Student: The target is SsuB, the bacterial aliphatic sulfonates import ATP-binding protein.

Target sequence: MNARLDMTGAGGMGGMGGITPTEAVFASIEDVSKIYPPRGKNGETVALEAVSCAFDAGQLVSLLGPSGCGKTTLLRIVAGLTKSTTGVVKIHGKAISGPQRDFGFVFQSANLMPWRNVLANVMFPMEILGKADKAAKTRAHELLTLVGLDAFTSARPHELSGGMQQRVALCRALIHAPRLLLMDEPFGALDDFTRMEMHDLLLSVREHTRAAVMFVTHSISEAVYLSDEVLVFSKRPAKIAERITIDFPYPRSQELRFTPKFTAYEHQASTALGVVK

Starting minibinder: MSEDSIFNLSKKQLKKVLKKLLAESEDDAEKKIIKSALERLEKTKGERDENINEITFELVYGGKVELDLNQ

Modelled complex:
């Protein structure tokens, strides 16, 4: 797989600079910088410096880097929640001009409404759209079945484990059928066994929904296991230090973690982060 | 692209939905959140989607914890 920044169907190697924007390239980030003005006793902060990348529809791309490196800032710029200082983000070849983006968002905290049951939490975006009809309710049940919560539709958030709450949050993020799912350390508060279950769940959900995924993490193994590509970020000001193409077939299994190829990707990512050398 | 986006609502559309949700709610905490969102919406200038979309984002995803701008 050597056409990640190239147009599909071109049949060969191609560079980023020669790519004609088409419907195949879902999102492009073009020379994006972000500078925050002085704040209190802190001087001007350069969060991002000339970040460029692209990803296709349905692709899972991880942003891997140290805490505070600007990964969340980039995710907010892609979502249209924060303006870049320079550069442009394009969705389907059109520059974004604000938060008019069709996306789903999953935070580290599930942020469920404690007064609503599971089904009502998942349905809430459709209520906002004024489209909480029978079809939306059917879709909510389908999503809940997909994540293994079909027996819990009437449960309240306090009756759920942390992993179950994140599954509800994922369904809520997907109910309106977004083409982009933005995930900001979504499994960071979970124990190791639950996190591994959530990894396999996310890959299954991705296959069924075909949403593109931008996945922010500081975990090397998580990035390697989940991703089609890993973008390794430097310390602030954040730059892409390396782009790692992950060449594992689907479906993936946790047995991959014990292969030499998996370890080689982790070593490459660790080297790019400056953790080993 | 879906034409049905929660981030494409006009001020008028979001206000109508929030008033309906407020009228139907039986939970005091939910009513407080909806009333706060309505107050914020009334303070927006015109029908601009950016400020309206921020209100919508916070309602839907519970992003009341402000994202750290310096991360």

Tutor: Every structure here, and every gain, loss or tie, is a computational estimate rather than a measurement.

Student: What do Leu59→Tyr in the binder's third helix and Gly63→Ile in the following loop do?

Tutor: The modelled interaction gets much weaker. Tyr59 rests against target Phe124 and Ile128, while Ile63 only grazes target Asn111. The binder shifts, and its Tyr61 loses a backbone hydrogen bond to Asn111. The added bulk may fit poorly, but neither substitution is isolated. The starting design remains the incumbent.

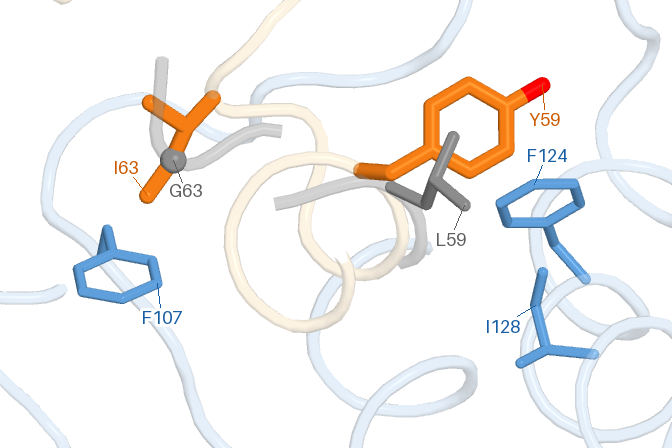
Leu59→Tyr and Gly63→Ile near target Phe107, Phe124 and Ile128, with old side chains gray, new ones orange and target residues blue. These views use one predicted model apiece and draw its polar contacts as dashes; the text goes by what most predictions agree on, which may be fewer bonds.

Student: And Ser5→Trp, Ile6→Trp, Asp27→Tyr and Val60→Trp together?

Tutor: That design is predicted to bind worse and is dropped. Trp6 and Trp60 reach target His176, but give up target Pro125 and Phe124 respectively. The binder moves, again losing Tyr61's bond to Asn111, so these large rings may disturb its seating.

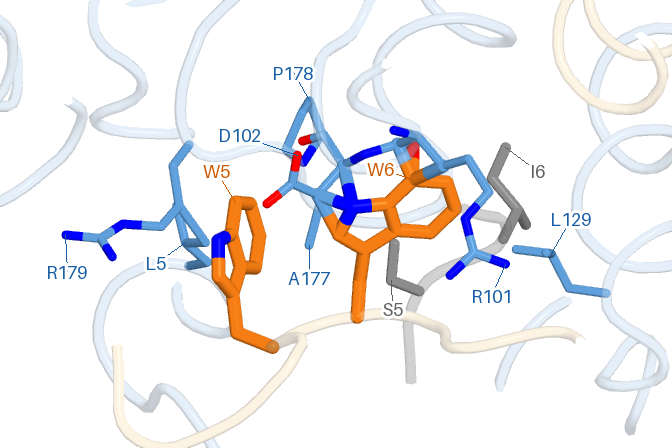
Ile6→Trp and Ser5→Trp near target Arg101, Asp102 and Leu129, with the old binder laid onto the new pose.

Student: What about Gly63→Glu alone?

Tutor: It is predicted to improve binding and gives a new incumbent. Glycine had no steady contact, whereas glutamate lies against target Phe107 and hydrogen-bonds to target Asn111. Its methylene groups and carboxylate plausibly suit an aromatic ring beside a polar amide.

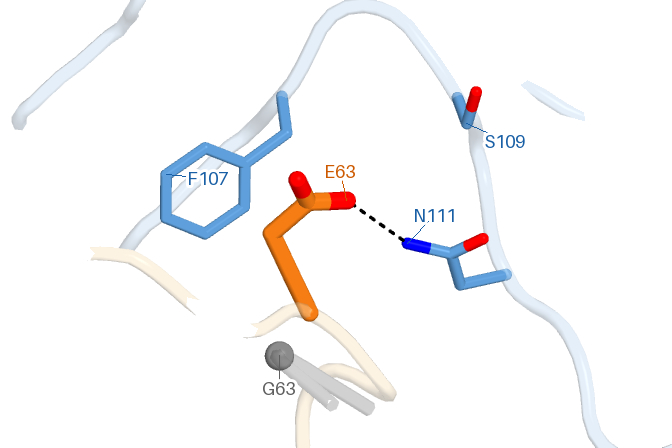
Gly63→Glu beside target Phe107, Ser109 and Asn111.

Student: The next step combines Asp4→Gln and Val60→Gln.

Tutor: It is far less likely to bind, by the model, so both are discarded. Binder position 4 loses its salt bridge to target Lys131. Gln60 keeps target Pro125 but loses Phe124 and a backbone hydrogen bond to Arg172. A polar amide probably suits that greasy patch poorly, though either substitution could be responsible.

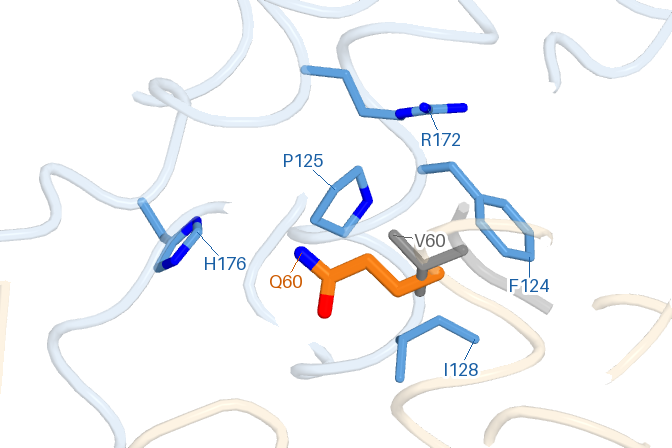
Val60→Gln among target Phe124, Pro125, Ile128 and Arg172.

Student: How does Glu63→Pro compare?

Tutor: Predicted binding is about the same, and Glu63 stays. Proline gives up the contacts with target Phe107 and Asn111 at no clear cost, so those cannot fully explain glutamate's advantage. Perhaps both residues help by restraining a loop that glycine leaves flexible.

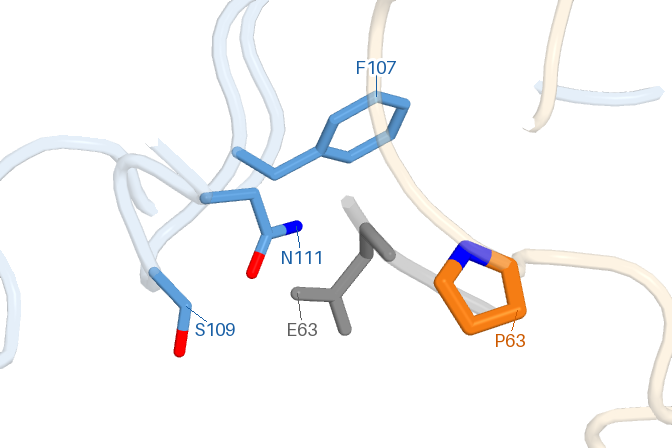
Glu63→Pro beside target Phe107, Ser109 and Asn111.

Student: What of Phe7→Ile and Leu69→Met, in the terminal loops?

Tutor: The score hardly moves, and the incumbent stands. Ile7 loses phenylalanine's packing on target Pro99 and Phe105, while Met69 still meets target Tyr36. The binder shifts, losing Asp4's salt bridge as its Leu9 and Asn53 engage target Arg101, which may compensate.

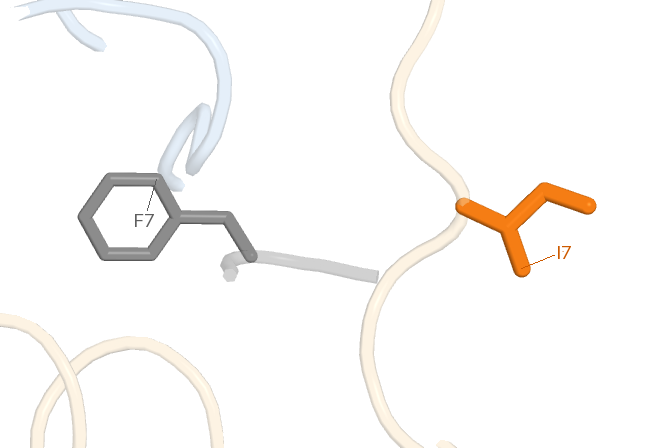
Phe7→Ile, with the old binder laid onto the new pose and no target residue close enough to draw.

Student: And Glu30→Pro, in the second helix?

Tutor: The modelled interaction weakens, so Glu30 is retained. Glutamate packs against target Trp115, hydrogen-bonds to it and forms a salt bridge with target Arg116. Proline keeps only the packing, and the pose changes. The missing polar bonds are a likely cause, though proline can also distort a helix.

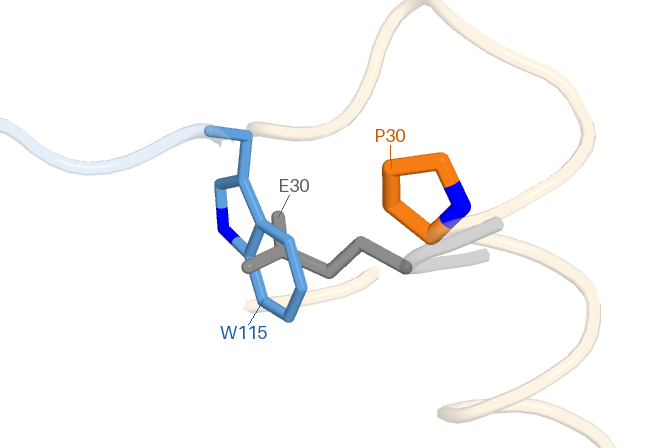
Glu30→Pro beside target Trp115, with the old binder laid onto the new pose.

Student: What happens with Ile33→Met in that helix and Glu50→Pro in the third?

Tutor: The pair is superior by the score, and both carry forward. Met33 keeps target Trp115 and also reaches target Met113, perhaps because it is longer and more flexible. Pro50 has no steady contact, where glutamate only brushed target Lys83. The credit cannot be divided.

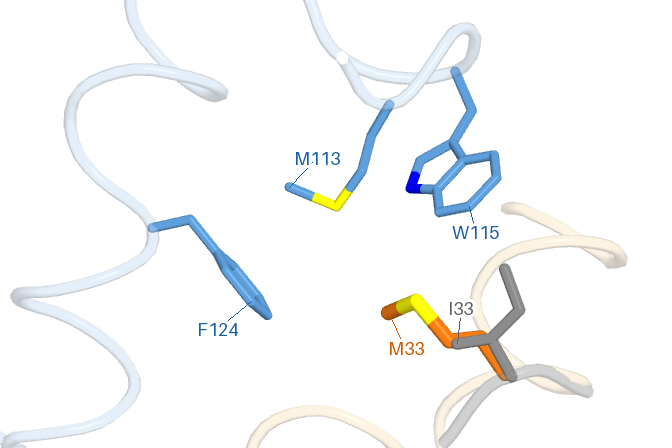
Ile33→Met near target Met113, Trp115 and Phe124.

Student: Now Ser5→Gly, Asn53→Gly, Thr56→Val and Val60→Ile?

Tutor: This design is predicted to bind better and becomes the incumbent. In the third helix, Val56 swaps a hydroxyl for a methyl and settles against target Ile128. Ile60 keeps target Phe124 and Pro125 and adds packing on Arg172. Both glycines shed contacts, while binder Phe7 gains target Phe103 and binder Tyr61 hydrogen-bonds to target Phe105's backbone. A snugger nonpolar fit is plausible, though no substitution is tested alone.

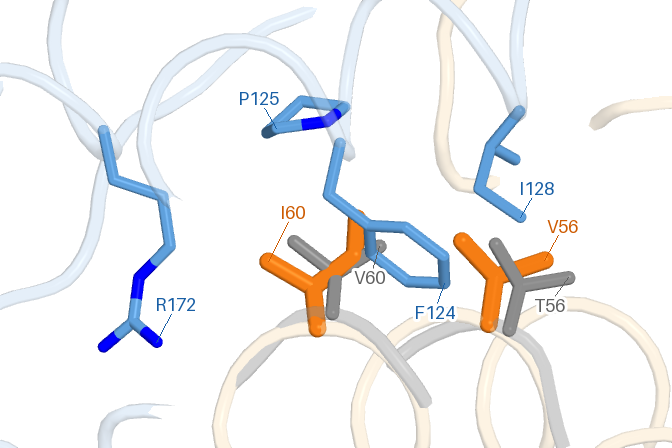
Val60→Ile and Thr56→Val near target Phe124, Pro125, Ile128 and Arg172.

Student: How about Leu9→Tyr, Leu59→Phe, Glu66→Leu and Leu67→Asp?

Tutor: They are predicted to impair binding greatly, and none is kept. Tyr9 adds target Leu129 and Phe59 presses on target Phe124 and Ile128, while positions 66 and 67 make no steady contact. Binder Ile6 loses target Pro125 and Leu129, and Phe7 loses Phe103. The new rings may crowd out existing packing.

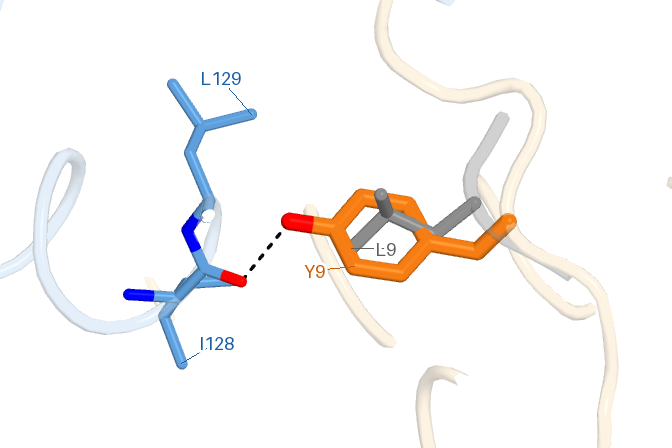
Leu9→Tyr beside target Ile128 and Leu129.

Student: What comes of Ile6→Lys, Phe7→Trp, Leu18→Arg and Glu30→Thr?

Tutor: The result is far inferior by the score and is set aside. The model cannot place this binder reliably, so its contacts are unknown. Putting a charge where Ile6 met a hydrophobic patch, and removing Glu30's carboxylate, are both reasonable suspects.

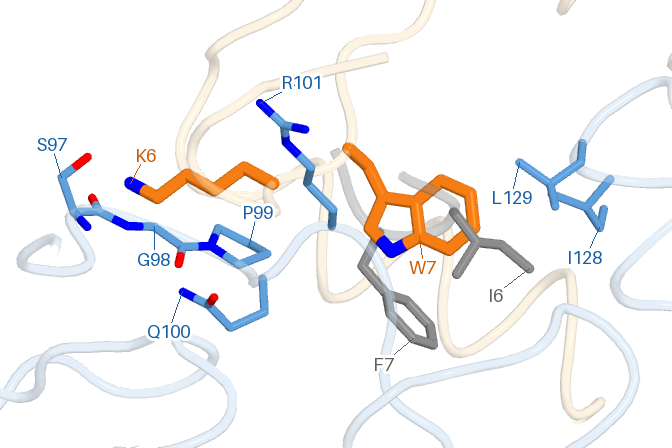
Phe7→Trp and Ile6→Lys near target Pro99, Arg101, Ile128 and Leu129, with the variant laid onto the earlier design's pose.

Student: And Ile34→Phe with Glu54→Lys?

Tutor: Modelled binding is essentially unchanged, so the incumbent holds. Neither helical position had a steady contact before. Phe34 now meets target Phe124 and Lys54 meets target Leu81, yet the extra contact brings no clear gain.

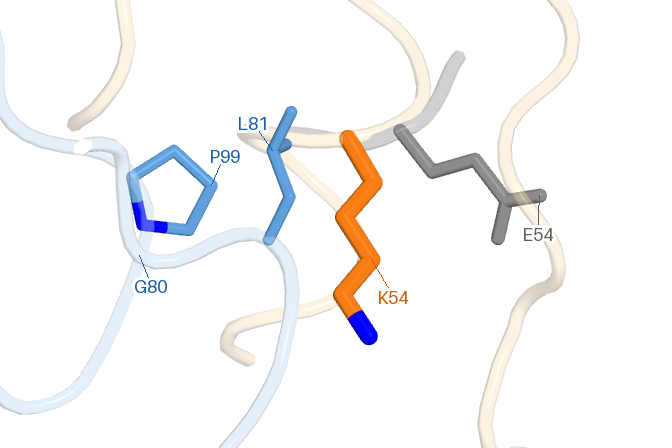
Glu54→Lys near target Gly80, Leu81 and Pro99.

Student: Does Ala29→Lys, in the second helix, matter?

Tutor: It is about as likely to bind, by the model, and Ala29 stays. Both residues lie against target Trp115, suggesting that a methyl group already supplies what is useful here.

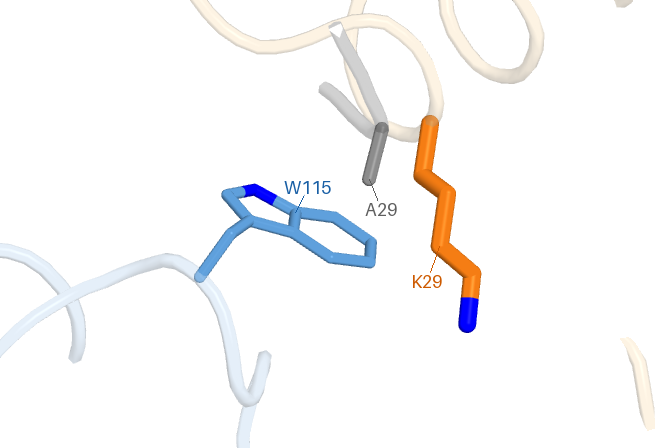
Ala29→Lys beside target Trp115.

Student: What about Ile6→Leu, in the N-terminal loop?

Tutor: The score is level, and Ile6 remains. Leucine preserves the packing on target Pro125, Ile128 and Leu129 and adds His176. The patch seems to accept either branched hydrophobic shape.

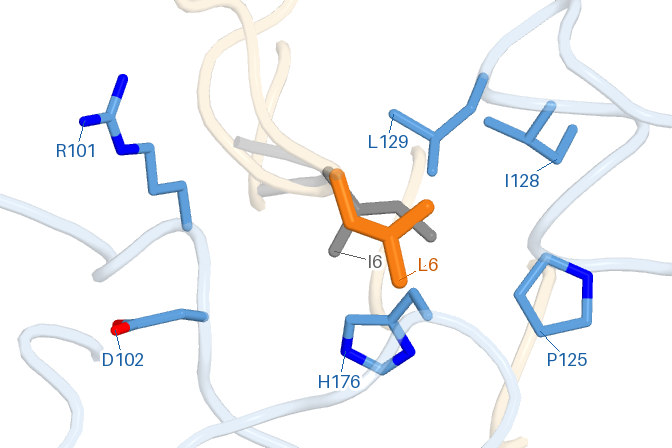
Ile6→Leu among target Pro125, Ile128, Leu129 and His176.

Student: And Phe7→Tyr, Ala29→Gln, Met33→Phe and Lys64→Arg?

Tutor: Predicted binding barely changes, leaving the incumbent in place. Tyr7 trades target Phe103 for Pro99, Gln29 and Phe33 keep target Trp115, and Arg64 has no steady partner. These positions appear tolerant, although opposing effects could cancel.

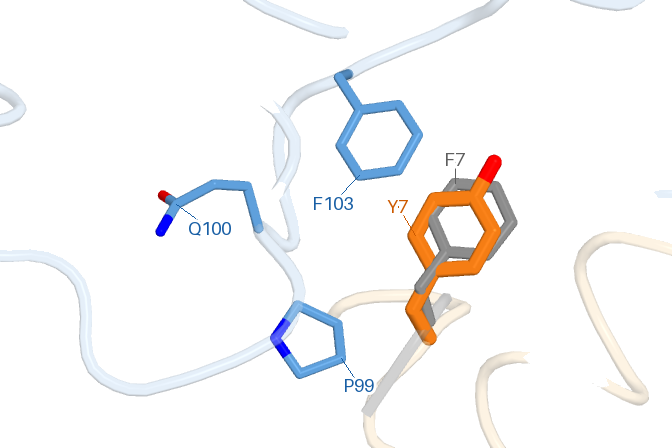
Phe7→Tyr near target Pro99, Gln100 and Phe103.

Student: What does Glu30→Arg do?

Tutor: The modelled interaction becomes far weaker, and Glu30 stays. Arginine still lies against target Trp115 but loses the hydrogen bond, and it puts a positive charge near target Arg116 in place of the salt bridge. The binder shifts, and its Phe7 and Tyr61 lose their links to target Phe103 and the Phe105 backbone. Repulsion probably compounds the loss of polar bonds also seen with proline.

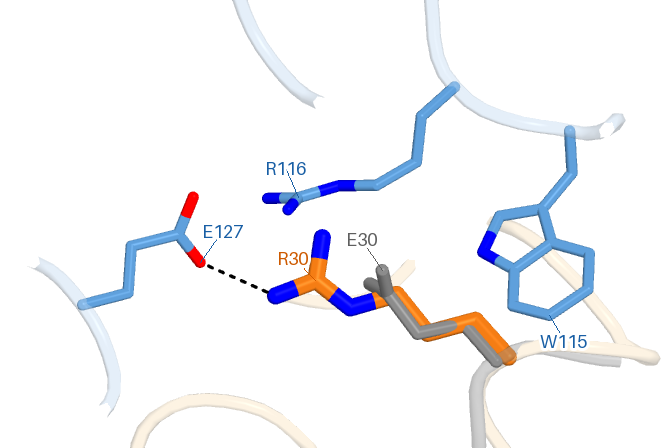
Glu30→Arg near target Trp115, Arg116 and Glu127.

Student: Which design is best overall?

Tutor: The one carrying Ser5→Gly, Ile33→Met, Glu50→Pro, Asn53→Gly, Thr56→Val, Val60→Ile and Gly63→Glu. It is predicted to bind far better than the start, with a confidently modelled interface.

Its sequence: MSEDGIFNLSKKQLKKVLKKLLAESEDDAEKKMIKSALERLEKTKGERDPNIGEIVFELIYGEKVELDLNQ

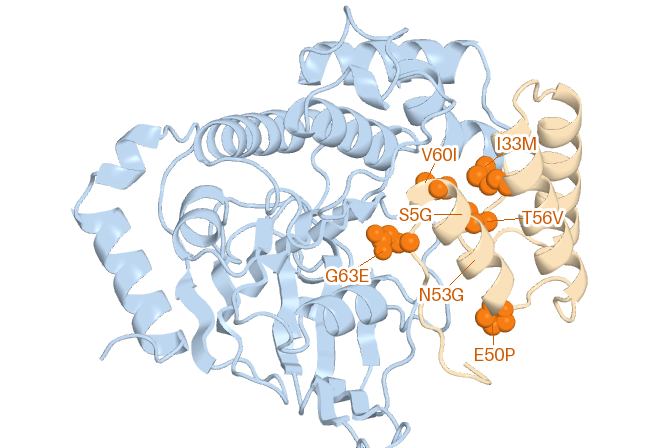
The final complex, with the target pale blue, the binder pale orange and side chains that differ from the start as orange spheres.

Student: So what does this target want from a binder?

Tutor: The predictions favor glutamate at binder position 30, engaging target Trp115 and Arg116, with more tolerant packing from positions 29 and 33. They favor medium-sized aliphatic side chains at binder positions 6, 9, 56 and 60 against the target patch of Phe124, Pro125, Ile128 and Leu129. Binder Phe57 and Tyr61 cover target Phe105 and Phe107 throughout the best designs, though neither is varied. At binder position 63, glutamate beats glycine, and proline does about as well.

The clearest things to avoid are arginine and proline at position 30. Aromatic rings at 6, 9, 59 or 60, lysine at 6 and glutamine at 60 are also disfavored, though only in combinations. Added contacts seem of little value when they displace the packing already there.